User: The target is ribulose-phosphate 3-epimerase from Enterococcaceae: MSKNVIMPSLFGADISELKKEVTPLRGLGIDILHVDMMDGSFVPNIAFGPSQVADLKRSLPFMFDVHMMVENPDKFIPDLVKAGVEFISVHQEATPHLLKSIQLIKALGAKAGVVLNPGTPINTLEVVIDEVDYVLIMTVNPGVGGQQLYTPIYKKIAALKKMIGSRSVAIQVDGGVNVKNSRKCQEAGANWFVVGSFMFSGDPQANLQALNHSLK

The starting nanobody is: QWQLVESGGGLVQAGGSLRLSCTASGRAFSVSRFGWYRQTAGNEREWVAFIDKIGATTYADSVKGRFTISRDNAKNTVYLQMNSLKPEDTAVYYCAREDFSIETGILNTYWGQGTPVTVSS

Modelled complex:
Amino acid sequence: MSKNVIMPSLFGADISELKKEVTPLRGLGIDILHVDMMDGSFVPNIAFGPSQVADLKRSLPFMFDVHMMVENPDKFIPDLVKAGVEFISVHQEATPHLLKSIQLIKALGAKAGVVLNPGTPINTLEVVIDEVDYVLIMTVNPGVGGQQLYTPIYKKIAALKKMIGSRSVAIQVDGGVNVKNSRKCQEAGANWFVVGSFMFSGDPQANLQALNHSLK
Amino acid sequence: QWQLVESGGGLVQAGGSLRLSCTASGRAFSVSRFGWYRQTAGNEREWVAFIDKIGATTYADSVKGRFTISRDNAKNTVYLQMNSLKPEDTAVYYCAREDFSIETGILNTYWGQGTPVTVSS
Repeated sequence: MSKNVIMPSLFGADISELKKEVTPLRGLGIDILHVDMMDGSFVPNIAFGPSQVADLKRSLPFMFDVHMMVENPDKFIPDLVKAGVEFISVHQEATPHLLKSIQLIKALGAKAGVVLNPGTPINTLEVVIDEVDYVLIMTVNPGVGGQQLYTPIYKKIAALKKMIGSRSVAIQVDGGVNVKNSRKCQEAGANWFVVGSFMFSGDPQANLQALNHSLK
Repeated sequence: QWQLVESGGGLVQAGGSLRLSCTASGRAFSVSRFGWYRQTAGNEREWVAFIDKIGATTYADSVKGRFTISRDNAKNTVYLQMNSLKPEDTAVYYCAREDFSIETGILNTYWGQGTPVTVSS
């Protein structure tokens, strides 16, 4: 079984204290930060534009996983790769040209992810699954923090795990992930865990410890 | 096989400068991520500076403005230029190559042997 990868989401942190809150996590098993791009059109929120991602990438000693909750994602992908972003995911629902977006990310040298909203069935990935490096299963509606994980999603994760089979494709979950539900996500087949509000509500180091314990 | 060889360490007076070099063997230098770390006796390795495959750099607050990481892909070499050195900069300096595996979820770190730096007052 692959190692569990915990990815703190900067959207869940205090933007005025980001460096202070995340830097101590480097060396405690946190190598990748999850960064949400939101355009206000695909989702009802605006966050982390391309220049802000580039600024953060220069300041924080982490790999970046950029989750693009934007319409027409292709126009931003080159800027993200230029900034040094290692993982880029696009929503299946955000483009009629998903294969093109995946190919662009990979051609520019980043790892390509595909995101499915809670209501989007996994069979939309059947043809492209050989081209992706990871799949993000949203466990809540995208773009709004503080939601509870939608428990029917566990069987969607399990179905995706079966579809992936022996392929080297990670299953990432995002939305309401905490100590109470992370084990169930893992048992269903997830191995990448985006953690926002739980991670930064209080002491991130203590919360990381609690998450690692729940995932044993 | 990955191999990293550091050089350029030594004894220097406070306020002085040193340039560390890290020569890498093996494949794909130009697409690799590299860092410099340092370690004092009895302590864990401390991150100092990082450079990614496109040349984007980050620095620890304790060295920002004094140290510069750079890379020369033609020579398969990463450098750390250390200026305005302080006694607190005394450590063994390690070059690291970092490779994240999606298959395992593990960040593999390949270390050099280290090069000692002593800054005297």

Where does it sit?

Reply: It covers a hydrophobic patch on the target's strands (Val5, Ile32, Met63, Phe87, Trp192), nearby loops, and helices bearing Lys19, Arg26, Lys57 and Arg58. Numbering is sequential along each chain, not an antibody scheme. All structures and outcomes here are computed predictions, so real binding may differ.

User: What does Phe100Ile + Leu107Tyr do in the nanobody's CDR3?

Reply: This mutant is a far poorer predicted binder. In the parent sequence, meaning the best so far, Phe100 touches that whole hydrophobic patch and Leu107 rests against target Asp31. The mutant cannot be placed reliably. Isoleucine may underfill the patch, but neither mutation is isolated.

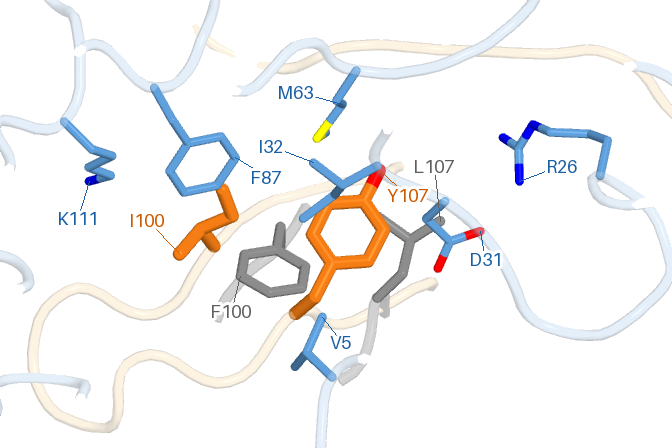
Phe100Ile + Leu107Tyr near target Asp31, Met63 and Phe87, with old side chains gray, new ones orange and target residues blue. Only one of the repeated predictions is pictured each time, with dashes for its possible hydrogen bonds; the text goes by what most predictions agree on, which may be fewer bonds.

User: And Arg33Tyr + Glu98Tyr + Glu103Phe + Thr104Tyr?

Reply: It ranks much lower, with no dependable pose. Binder Arg33 and Glu98 originally form salt bridges with target Glu86 and Arg26, while binder Glu103 and Thr104 hydrogen-bond through their backbones to target Ser2 and Lys3. Neutral aromatics cannot keep those salt bridges, which may contribute.

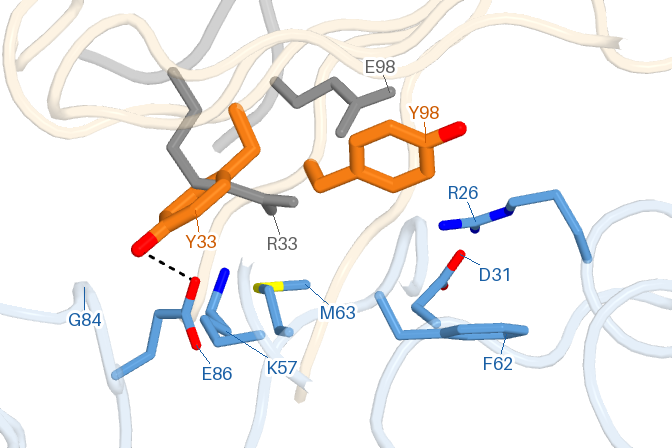
Arg33Tyr + Glu98Tyr beside target Arg26, Met63 and Glu86.

User: What about Arg33Ala + Ala56Ile + Glu98Asp + Thr104Ser?

Reply: The modelled interaction gets much weaker, and the binding mode is uncertain. Ala33 removes the charge facing target Glu86, Asp98 shortens the reach toward target Arg26, Ile56 adds bulk near target Ala83, and Ser104 drops a methyl group. Their effects cannot be separated.

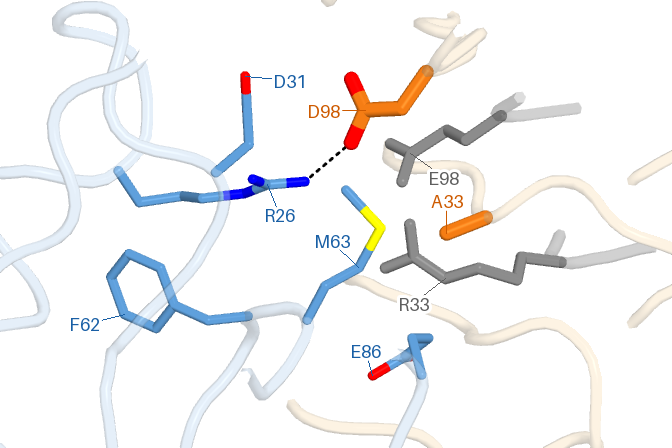
Arg33Ala + Glu98Asp with target Arg26 and Glu86.

User: How does Ala56Ile + Glu103Tyr fare?

Reply: It is expected to be a much weaker binder. Ala56 grazes target Ala83, and isoleucine merely brushes more neighbours. Tyr103 keeps the backbone bond to target Ser2 and leans on target Ser168, but binder Arg33 loses its salt bridge. These contacts hardly explain so large a drop.

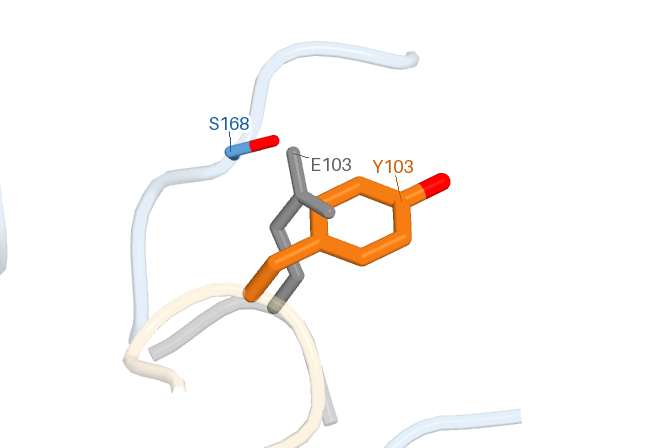
Glu103Tyr next to target Ser168.

User: Thr58Leu + Ile106Met?

Reply: The pair is predicted to destabilize the complex. Met106 touches target Lys3 as isoleucine does, but the nanobody shifts: binder position 58 leaves target Arg58 and Ser59 for target Thr23, Arg26 and Pro61. Binder Asp52 gains a salt bridge to target Lys57, while binder Arg33 loses its own and Trp47 leaves target Pro61. The original placement may suit a small polar residue at 58.

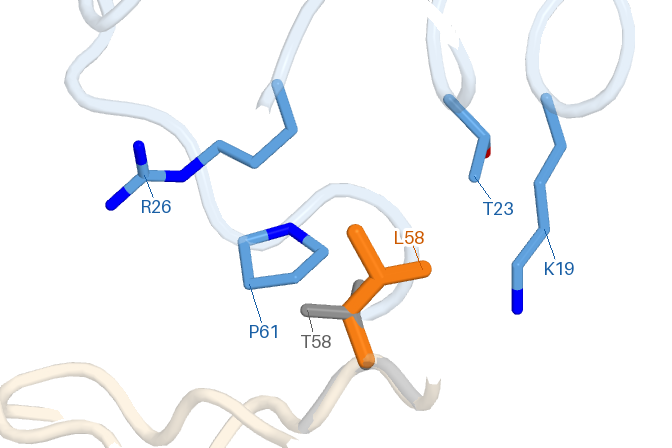
Thr58Leu near target Thr23, Arg26 and Pro61, with the old binder laid onto the new pose.

User: What happens with Thr58Leu + Glu103Leu + Thr104Ala + Leu107Tyr?

Reply: This mutant ranks far lower. It alters binder residues facing target Ser59, Ser2, Lys3 and Asp31, replacing polar side chains with nonpolar ones at the first three positions. No trustworthy pose emerges to show which matters.

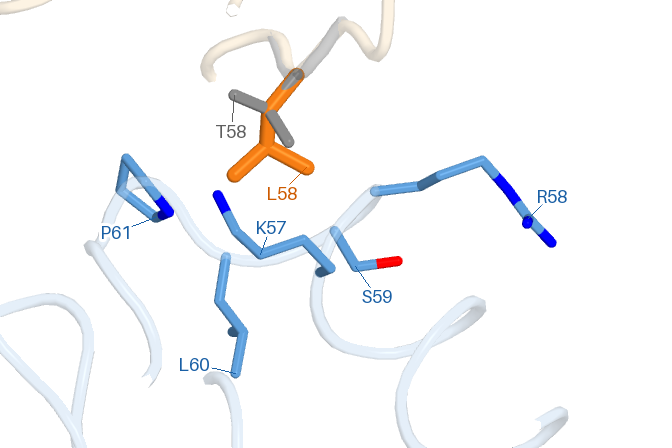
Thr58Leu laid onto the earlier pose, beside target Lys57, Arg58 and Ser59.

User: And Phe100Tyr + Ile106Arg?

Reply: It is a much poorer predicted binder, without a settled placement. Plausibly, Tyr100 pushes a hydroxyl into the hydrophobic patch, or Arg106 is repelled by target Lys3, against which isoleucine lies.

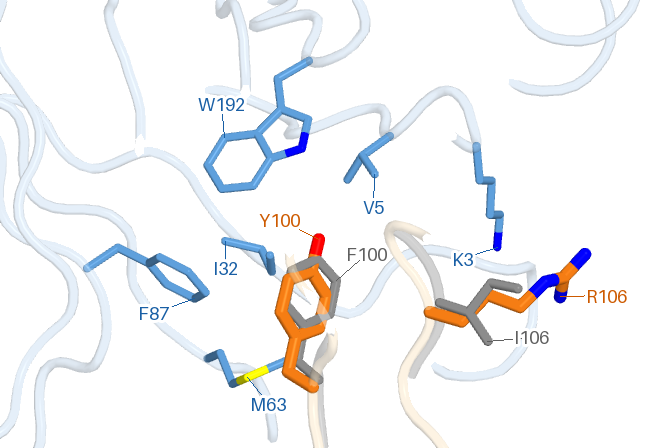
Phe100Tyr + Ile106Arg among target Lys3, Val5, Phe87 and Trp192.

User: What does Thr104Tyr do alone?

Reply: The modelled interaction gets weaker. Both residues make the same backbone-to-backbone hydrogen bond with target Lys3, so the contacts leave this unexplained.

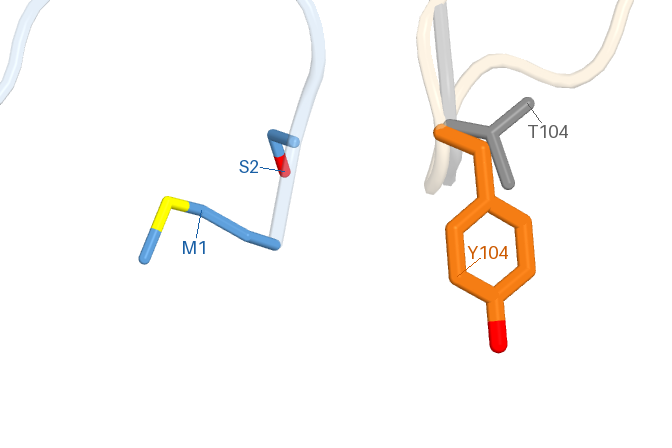
Thr104Tyr near target Met1 and Ser2.

User: How about Ile54Pro + Asp99Glu?

Reply: It ranks higher and becomes the parent sequence. In CDR2, Ile54 lies against target Lys82, Ala83 and Gly84, whereas proline only skims target Val81. However, binder Ala56 now settles against target Ala83, and binder Tyr59 gains a backbone-to-backbone bond with target Arg58. Proline may favor a better-fitting loop shape, though Glu99, which like Asp99 lacks steady contacts, could contribute.

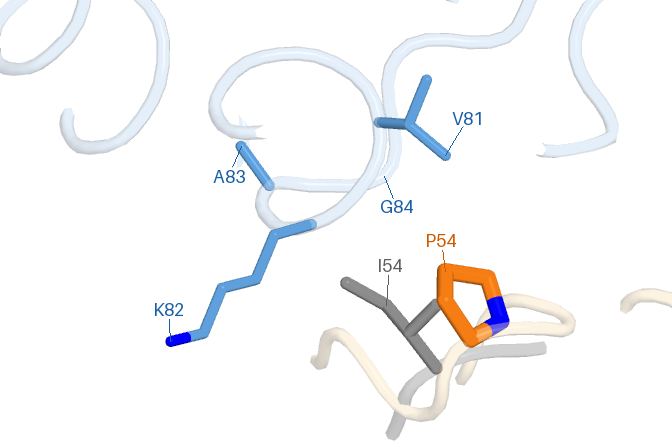
Ile54Pro beside target Val81, Lys82, Ala83 and Gly84.

User: Tyr59Asp?

Reply: This mutation is predicted to stabilize the complex and is carried forward. The backbone bond to target Arg58 persists, although binder Lys64 loses a hydrogen bond to target Ser59. A negative charge may suit this basic helix, but no new salt bridge appears.

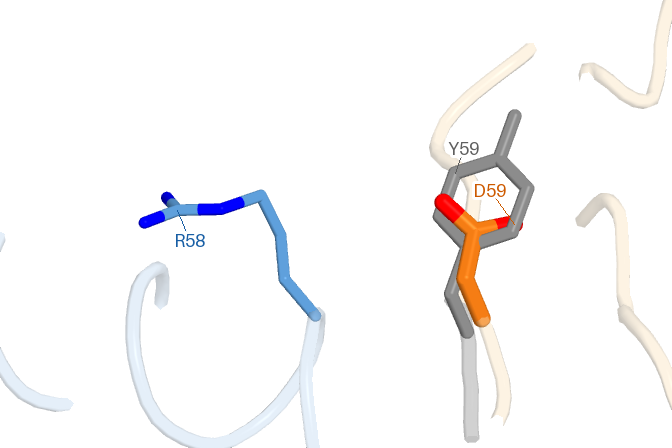
Tyr59Asp next to target Arg58.

User: What about Leu107Phe?

Reply: The mutant is expected to be a far weaker binder. Leucine sits against target Asp31 and Met63, and with phenylalanine no reliable pose is found. The ring may fit poorly in this particular parent sequence.

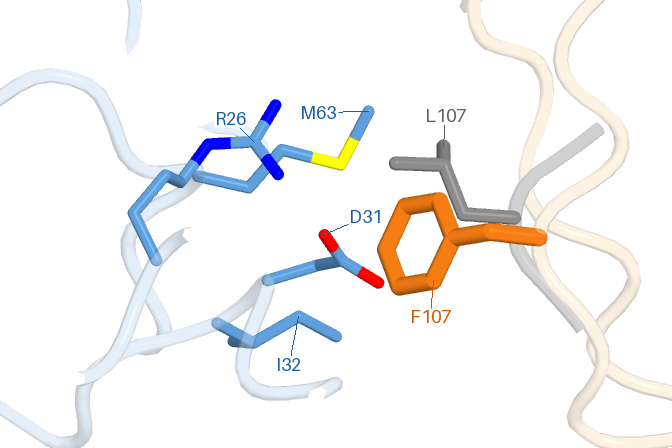
Leu107Phe near target Asp31, Ile32 and Met63.

User: And Pro54Met + Thr58Glu + Glu103Ser + Leu107Arg?

Reply: It ranks lower. In a shifted pose, Met54 extends proline's contact with target Gly84 to target Lys57 and Ala83, and Ser103 bonds through its backbone to target Ser2. Arg107 pairs with target Asp31 but approaches the like-charged target Arg26. Glu58 loses threonine's hydrogen bond to the backbone of target Lys57, and binder Trp47 again leaves target Pro61. These losses may outweigh the gains.

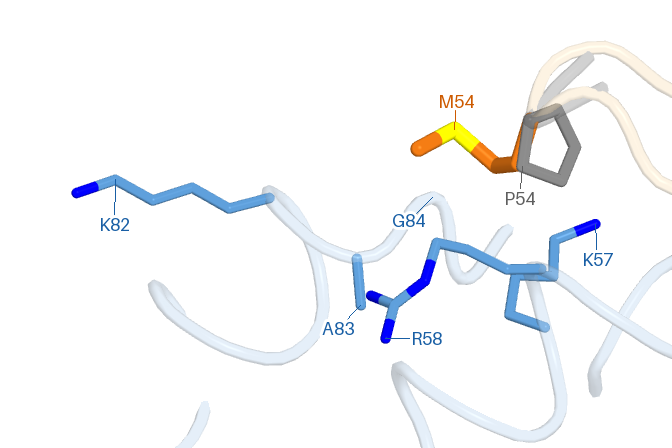
Pro54Met near target Lys57, Ala83 and Gly84, with the old binder laid onto the new pose.

User: How does Asp52Asn + Lys53Ser do?

Reply: It is a poorer predicted binder. Asn52 trades a salt bridge with target Lys57 for a hydrogen bond to the backbone of target Gly84, also removing a like charge near target Glu86. Ser53 loses lysine's bond to the backbone of target Gly109, and binder Ala56 leaves target Ala83. Together, these may loosen CDR2.

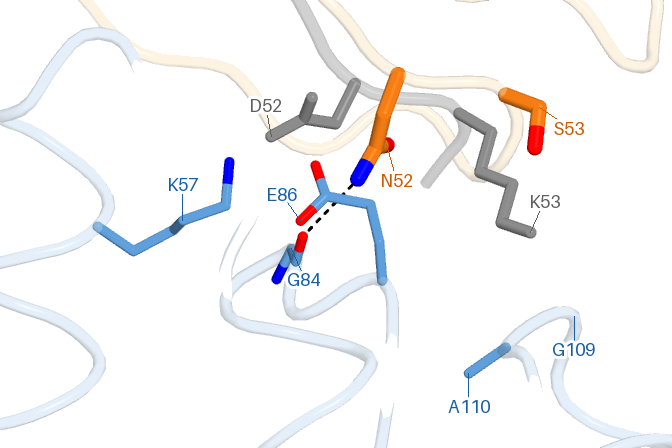
Asp52Asn + Lys53Ser with target Lys57, Gly84, Glu86 and Gly109.

User: What about Phe34Arg + Asp52Asn + Asp59Tyr + Leu107Phe?

Reply: The modelled interaction gets stronger, making this the parent sequence. Asn52 again bonds to target Gly84, restored Tyr59 keeps its backbone bond, and Phe107 takes over leucine's contacts with target Asp31 and Met63. Binder Val31 newly meets target Met63, Glu86 and Phe87, while binder Arg33 loses its salt bridge and Ala56 its packing. Position 34 has no steady contact before or after, but arginine might rearrange CDR1. No single mutation can be credited, and the effect of Phe107 evidently depends on context.

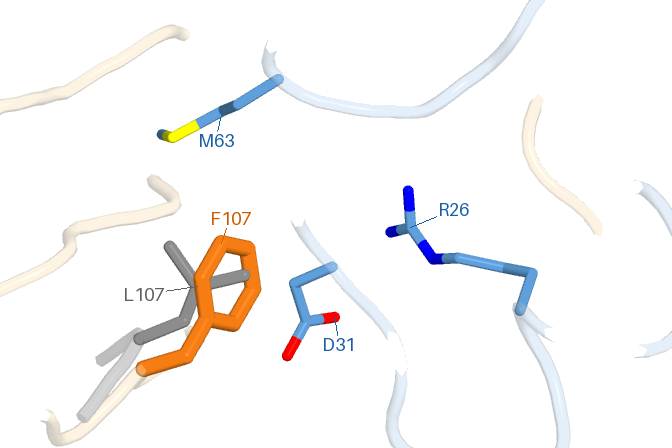
Leu107Phe beside target Arg26, Asp31 and Met63.

User: Pro54Tyr?

Reply: It ranks about the same, so proline stays. Tyrosine rests on target Gly109 instead of skimming target Val81, with no apparent benefit.

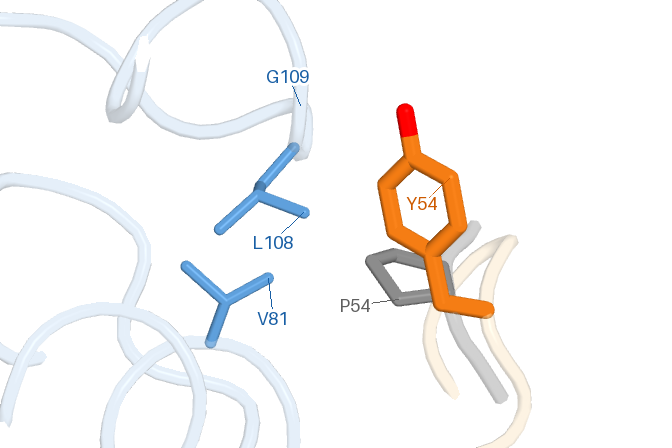
Pro54Tyr near target Val81, Leu108 and Gly109.

User: Which sequence ranks highest overall?

Reply: The one carrying Phe34Arg + Asp52Asn + Ile54Pro + Asp99Glu + Leu107Phe, a far better predicted binder than the start, with a confidently modelled interface: QWQLVESGGGLVQAGGSLRLSCTASGRAFSVSRRGWYRQTAGNEREWVAFINKPGATTYADSVKGRFTISRDNAKNTVYLQMNSLKPEDTAVYYCAREEFSIETGIFNTYWGQGTPVTVSS

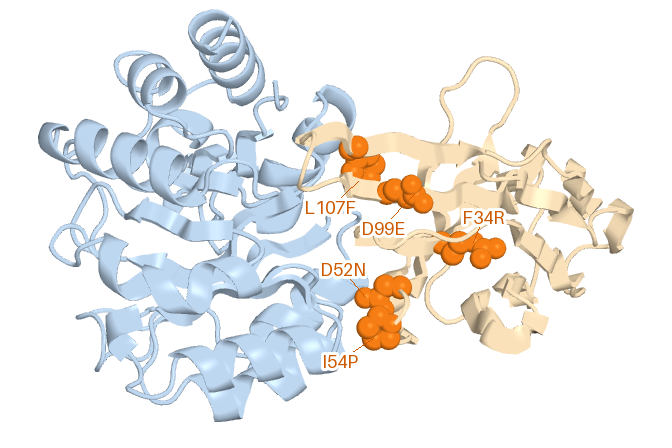
The final complex, with the target pale blue, the binder pale orange and side chains differing from the start as orange spheres.

User: What does this target want from a binder?

Reply: The predictions favor hydrophobic side chains on its strand patch, supplied by binder Phe100, Ile102 and Val31, with Ile106 and Phe107 alongside. Around these, acidic binder Glu98 and Asp61 pair with target Arg26 and Lys19, binder Trp47 and Phe50 cover target Pro61, and the binder's small polar Thr58 bonds to the backbone of target Lys57. Binder positions 59, 103 and 104 contribute backbone bonds, while 54 accepts proline or tyrosine.

They disfavor tyrosine at binder 104 and mutants replacing Phe100, Glu98 or Thr58, though those replacements occur only in combinations. Binder Arg33's salt bridge is dispensable in the best design, and Phe107 is favored only with accompanying mutations.